Side-chain recognition between a minibinder and shikimate kinase

The target was shikimate kinase from Litorivicinus lipolyticus.

Target sequence: MGSGKSTIGYRLAQSLDWAFCDTDKQIEEATGADIPWIFEKEGEAGFRRRERTALLDSLGRRGSIVSTGGGVVELAENRADLIASDAFVIYLKATPAELARRVGNDPNRPLLQGDDPVAVLTRLLNRRGAWYEAVASHTAHTDRMNPKTLSDSLLERIATL

Starting binder sequence: GDDLADILRLDADDIGIIIIRIRPEEIVALAAAAARAEGDGDDYADKRFVPQPDGSALVVDPNGRPLETFSPRRVRRLYRRGIERILRRQR

All structures and binding outcomes described here were computed, and none was measured.

1. With G16→D in the binder, predicted affinity stayed about level with the starting design, which remained the running best. This strand position kept its backbone hydrogen bond to target L92, and the aspartate also rested against that residue. Next door, binder I17 traded target T68, V72 and L82 for Y132. The strand apparently made room for a side chain without profiting from it.

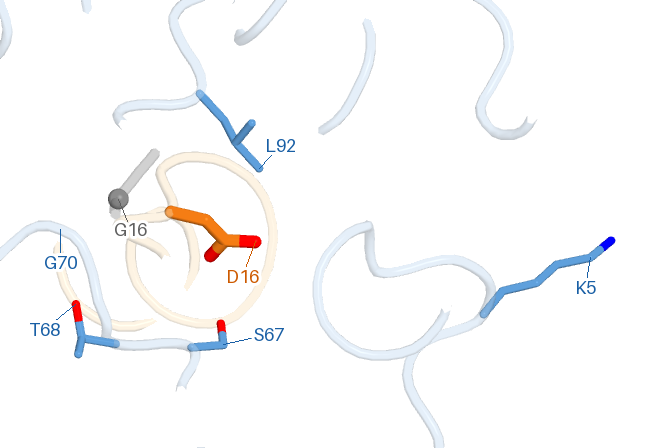
G16→D beside target K5, T68 and L92, with the old side chain gray, the new one orange and target residues blue. The close-ups each come from a single predicted structure, whose polar contacts are dashed; the text follows the consensus of the predictions, so the two can differ.

2. The mutant carrying D13→N and L87→R was predicted to stabilize binding and became the running best. In the binder's first helix, D13 had formed a salt bridge with target K5 but lay near the like charge of target D22; the neutral asparagine hydrogen-bonded to target S3 and G4. In the third helix, R87 kept the leucine's contact with target L155 and added salt bridges to D152 and E156. Both edits plausibly improved the match of charges, but their contributions could not be separated.

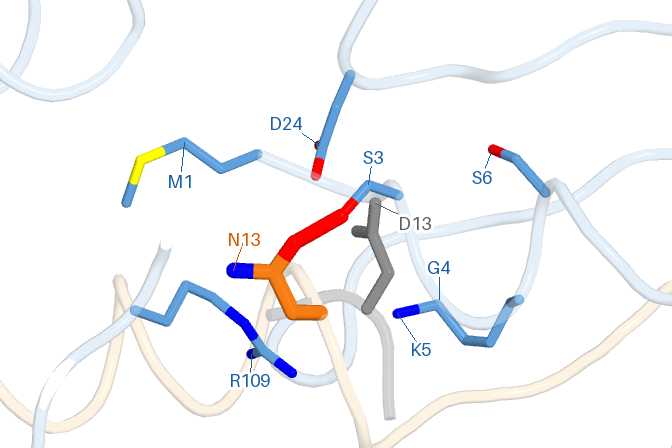
D13→N with target S3, G4, K5 and R109.

3. With I18→F, the modelled interaction benefited, and this mutant became the running best. On the binder's strand, isoleucine had touched target I8 and L92. Phenylalanine preserved the backbone hydrogen bond to target I90 while reaching K5, G9, I65, S67, L92 and L154. The larger ring probably filled a mostly nonpolar pocket that isoleucine had left partly empty.

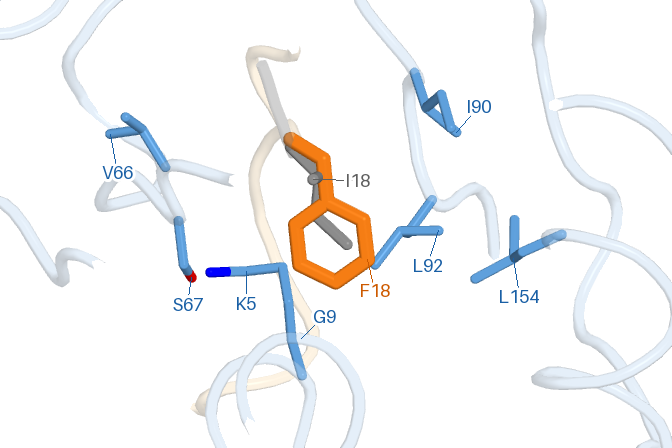
I18→F among target K5, G9, S67, L92 and L154.

4. I19→V and L30→V in the binder greatly weakened predicted binding and were discarded. At strand position 19, valine retained the backbone bond to target V66 and contact with L82, but no longer reached T68. In the binder's second helix, V30 sat more firmly against target W18 than leucine had. Shortening the strand side chain was a plausible cause, though it was not tested alone.

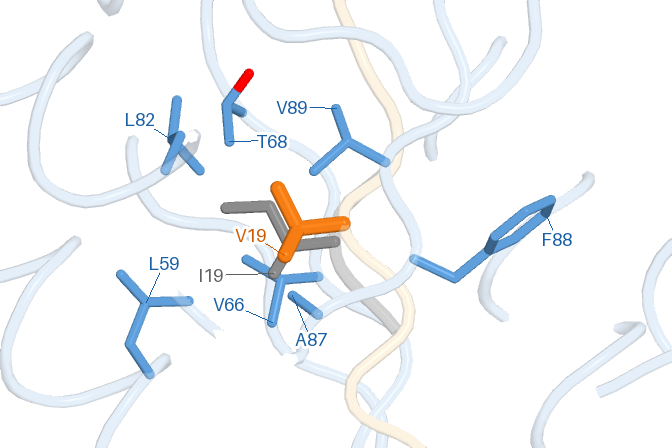
I19→V with target V66, T68 and L82.

5. What I7→V did to computed binding was leave it much as it was, and the edit was not kept. Either side chain, projecting from the binder's first helix, lay against target L124, so the extra carbon of isoleucine seemed dispensable.

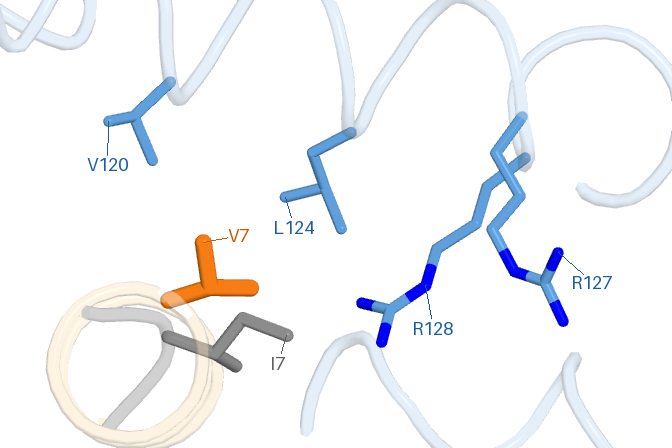
I7→V near target V120, L124 and R128.

6. For D6→E, A12→L and I27→L together, predicted affinity fell far below the running best. In the binder's first helix, E6 gave up the aspartate's contact with target L112, while L12 reached target V103 and L112 where alanine had had no steady partner. In the second helix, position 27 lost a glancing contact with target L161. Binder F18 also parted from target L154. The new nonpolar contacts evidently did not offset the losses, but no single edit could be blamed.

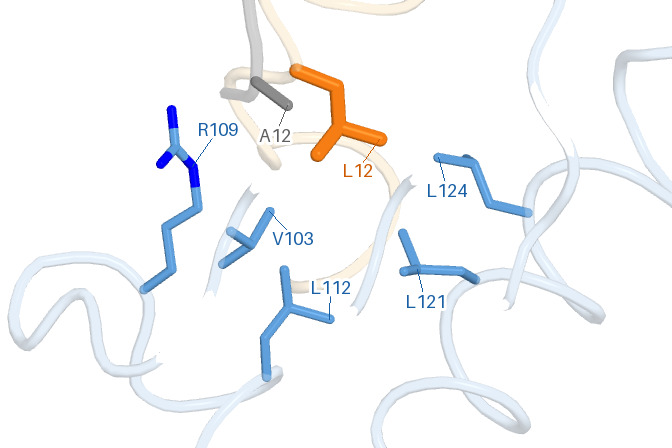
A12→L with target V103, R109 and L112.

7. The edit I86→A was predicted to be strongly destabilizing for binding and was dropped. In the binder's third helix, isoleucine had covered target S15 and L16, whereas alanine reached only S15. Farther away, binder G16 lost its backbone bond to target L92, and binder F18 its contact with target L154. Bulk at position 86 may therefore have helped to seat the strand as well as the helix.

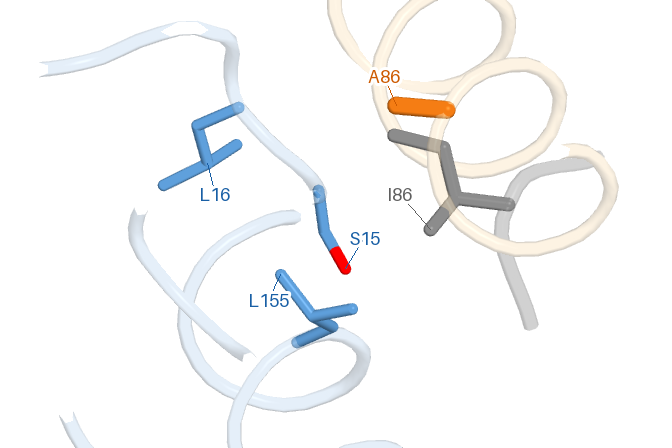
I86→A facing target S15, L16 and L155.

8. In the mutant with D6→P, R9→L and R87→K, the modelled interaction suffered badly, and the running best stood. Binder P6 still touched target L112, and binder L9 gained a hydrogen bond from its backbone to target R109. Binder K87, though still positive, lacked the arginine's salt bridge to target D152 and contact with E156. The strand again lost its bond to target L92 and contact with L154. The missing salt bridge or a proline straining the first helix could have been responsible.

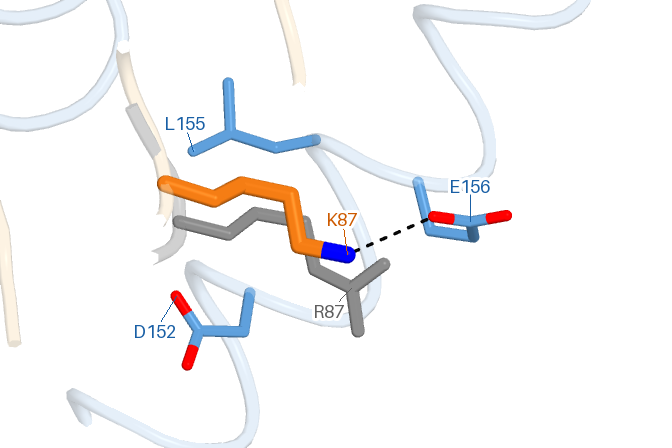
R87→K with target D152, L155 and E156.

9. D2→V and R80→M in the binder sharply weakened predicted binding, and neither was retained. Near the binder's N-terminus, the previously unengaged position 2 merely grazed target V120 and R123. In the third helix, methionine lay on target E156 where arginine had lain on A159. Binder F18 lost target L154, and binder R21 its backbone bond to target G63. The modest changes at the edited sites did not explain so large a decline.

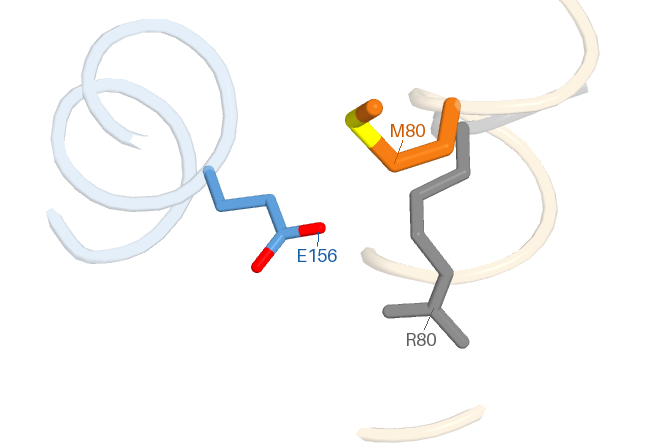
R80→M beside target E156, with the old binder superimposed on the new pose.

10. What F18→H did to computed binding was weaken it severely, so phenylalanine stayed. Histidine kept the backbone bond to target I90 and contact with L92, and formed a hydrogen bond to S67. It gave up the packing against target K5, G9, I65 and L154. Taken with the earlier isoleucine, this suggested that the pocket rewarded a large nonpolar surface, for which a smaller polar ring was a poor substitute.

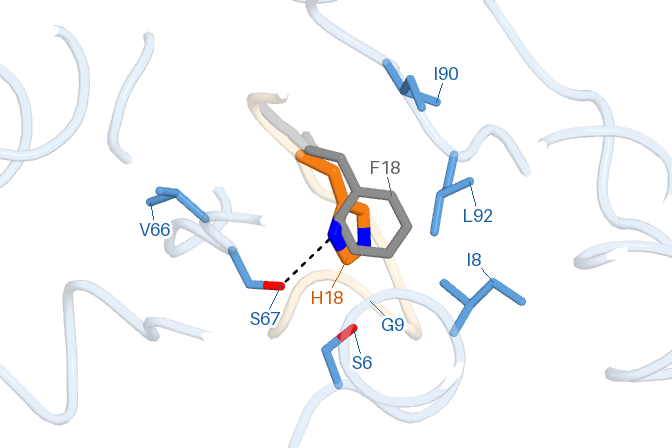
F18→H among target G9, S67, I90 and L92.

11. With I19→Q and L30→P, predicted affinity declined steeply from the running best. The binder could not be placed reliably, so its new contacts were unknown. Glutamine would have put a polar group where isoleucine met target T68 and L82, and proline could have distorted the binder's second helix, but both explanations remained conjecture.

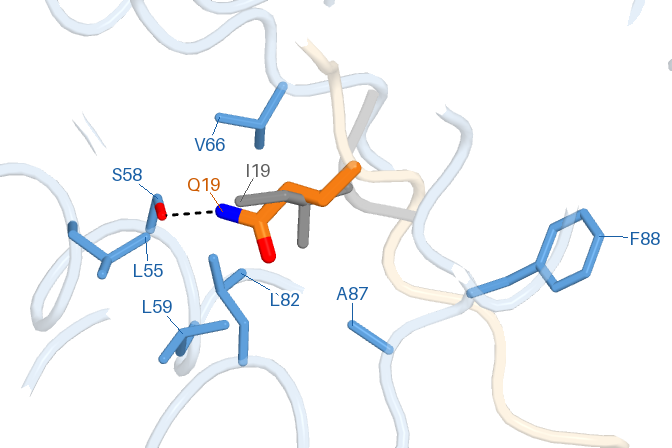
I19→Q with target L59, V66 and L82.

12. The pair D14→E and Y79→S was computed to be highly destabilizing for binding and was set aside. In the binder's first helix, E14 formed a salt bridge with target R102, replacing the aspartate's packing against L99 and R102. In the third helix, serine lost the tyrosine's hydrogen bond to the backbone of target I158 and scarcely reached A159. Binder F18 again left target L154. Losing the tyrosine's reach may have outweighed the new charge pair, although the glutamate could also have contributed.

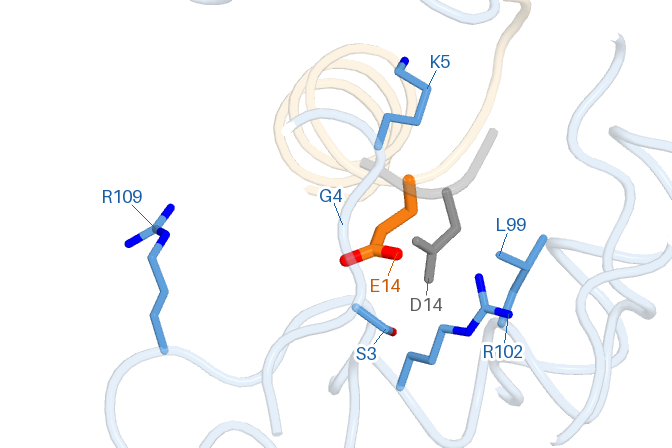
D14→E near target L99, R102 and R109.

13. With N13→D and R21→I, the predicted interaction suffered heavily, and both edits were rejected. Binder D13 lacked the asparagine's backbone bond to target K5. In the loop after the strand, binder R21 had formed a salt bridge with target D86 and hydrogen bonds to the backbones of L59, G63 and S64. Isoleucine offered only nonpolar contact with target L59, V66 and A87. Backbone bonds from binder I15 and I17 to target G70 and T68 also vanished, suggesting that the pair of edits loosened the strand.

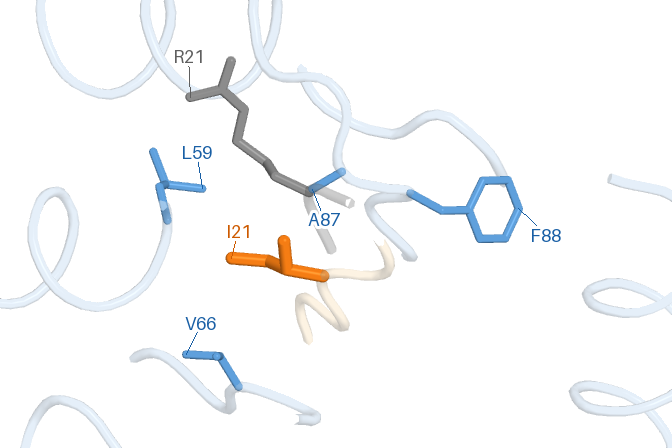
R21→I with target L59, V66 and A87, the old binder being overlaid on the new pose.

14. R9→D, I17→F and I22→P in the binder strengthened predicted binding, giving a new running best. In the first helix, where arginine had had no steady partner, D9 paired with target R109 and touched L111. On the strand, F17 kept the backbone bond to target T68 and exchanged packing on T68 and L82 for V73, Y132 and V135, a nonpolar patch suited to an aromatic ring. Binder loop residue P22 kept target W18 but lost L161. The gain belonged to the three edits jointly.

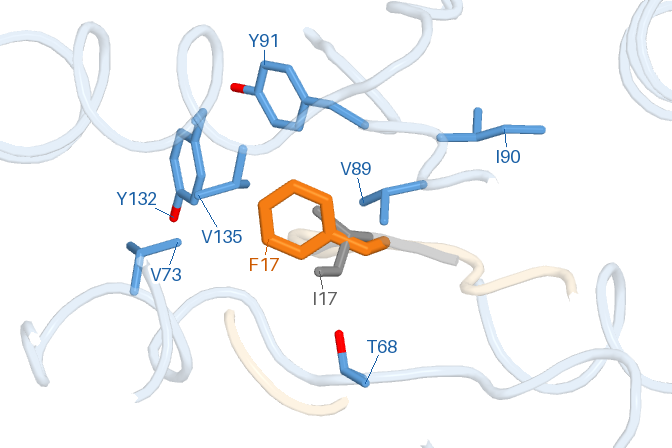
I17→F among target V73, Y91, Y132 and V135.

15. What D9→V did to modelled binding was leave it essentially unchanged, and aspartate stayed. Valine lost the salt bridge to target R109, kept L111 and added P36, while nearby residues of the binder's first helix gained contacts. Either the salt bridge mattered little or the new packing made up for it.

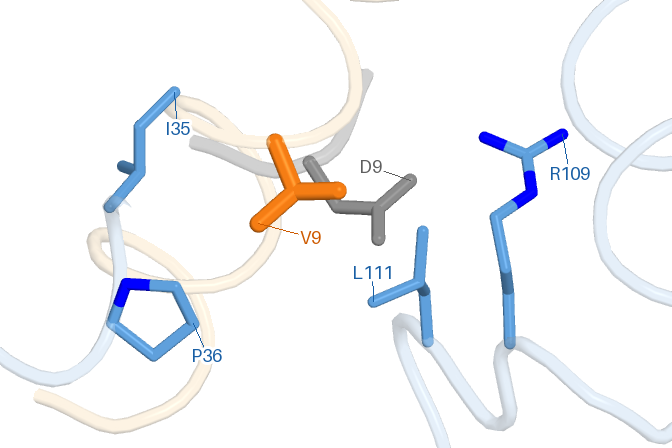
D9→V with target P36, R109 and L111.

16. With E26→N, predicted affinity showed no real departure from the running best, which was retained. In the binder's second helix, glutamate had hydrogen-bonded to target S64 and the backbone of A19. Asparagine kept only the contact with target W18, implying that those bonds added little net stability, perhaps because water competed for them.

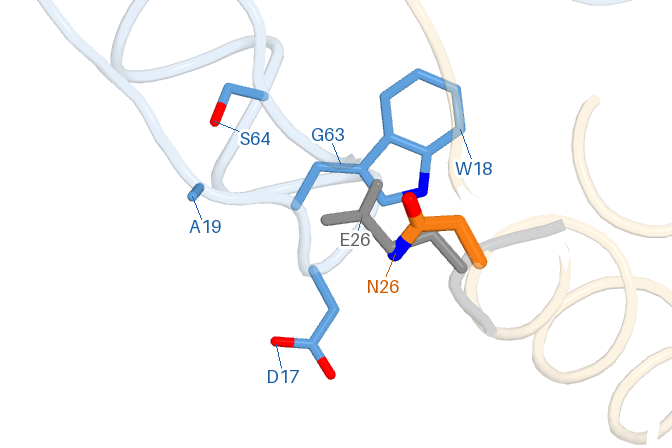
E26→N beside target W18, A19 and S64.

17. The edit I83→V was predicted to be about neutral for binding and was not adopted. In the binder's third helix, valine lost target I158 but still met L16, L155 and A159. Enough nonpolar contact apparently survived the trimming.

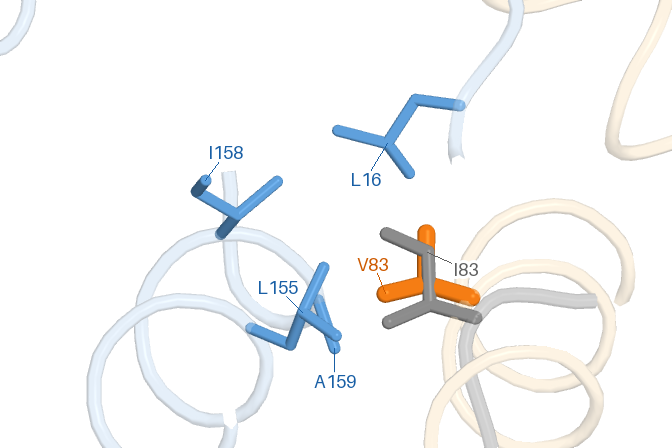
I83→V among target L16, L155, I158 and A159.

The best design overall was mutant 14, which carried R9→D, D13→N, I17→F, I18→F, I22→P and L87→R. It was predicted to bind far better than the starting design, with a confidently modelled interface.

Final binder sequence: GDDLADILDLDANDIGFFIIRPRPEEIVALAAAAARAEGDGDDYADKRFVPQPDGSALVVDPNGRPLETFSPRRVRRLYRRGIERIRRRQR

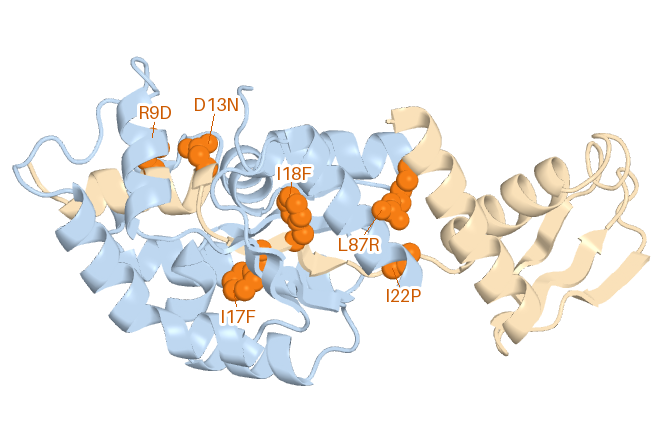
The whole final complex, with the target pale blue, the binder pale orange and side chains that differ from the start as orange spheres.

The predictions favored a binder whose strand, at positions 16 to 20, made backbone hydrogen bonds to target V66 and T68 on one side and F88, I90 and L92 on the other. Phenylalanine at binder position 18 had the clearest support, outperforming both isoleucine and histidine in single edits. Combined edits pointed less directly to an aromatic ring at 17, isoleucine at 19, neutral asparagine at 13 and arginine at 21, opposite target D86.

Along the binder's third helix, the predictions favored nonpolar bulk at 86 against target S15 and L16, isoleucine or valine at 83 and, again from combined edits, tyrosine at 79 and arginine at 87 near target D152. Binder positions 7, 9, 16 and 26 tolerated the single edits tried. The changes to avoid were histidine at 18, alanine at 86 and, more tentatively, a polar residue at 19 or proline within a helix. Many steep predicted declines, even from distant edits, coincided with binder F18 leaving target L154 or with lost backbone bonds along the strand, so the favored designs kept that strand fully seated.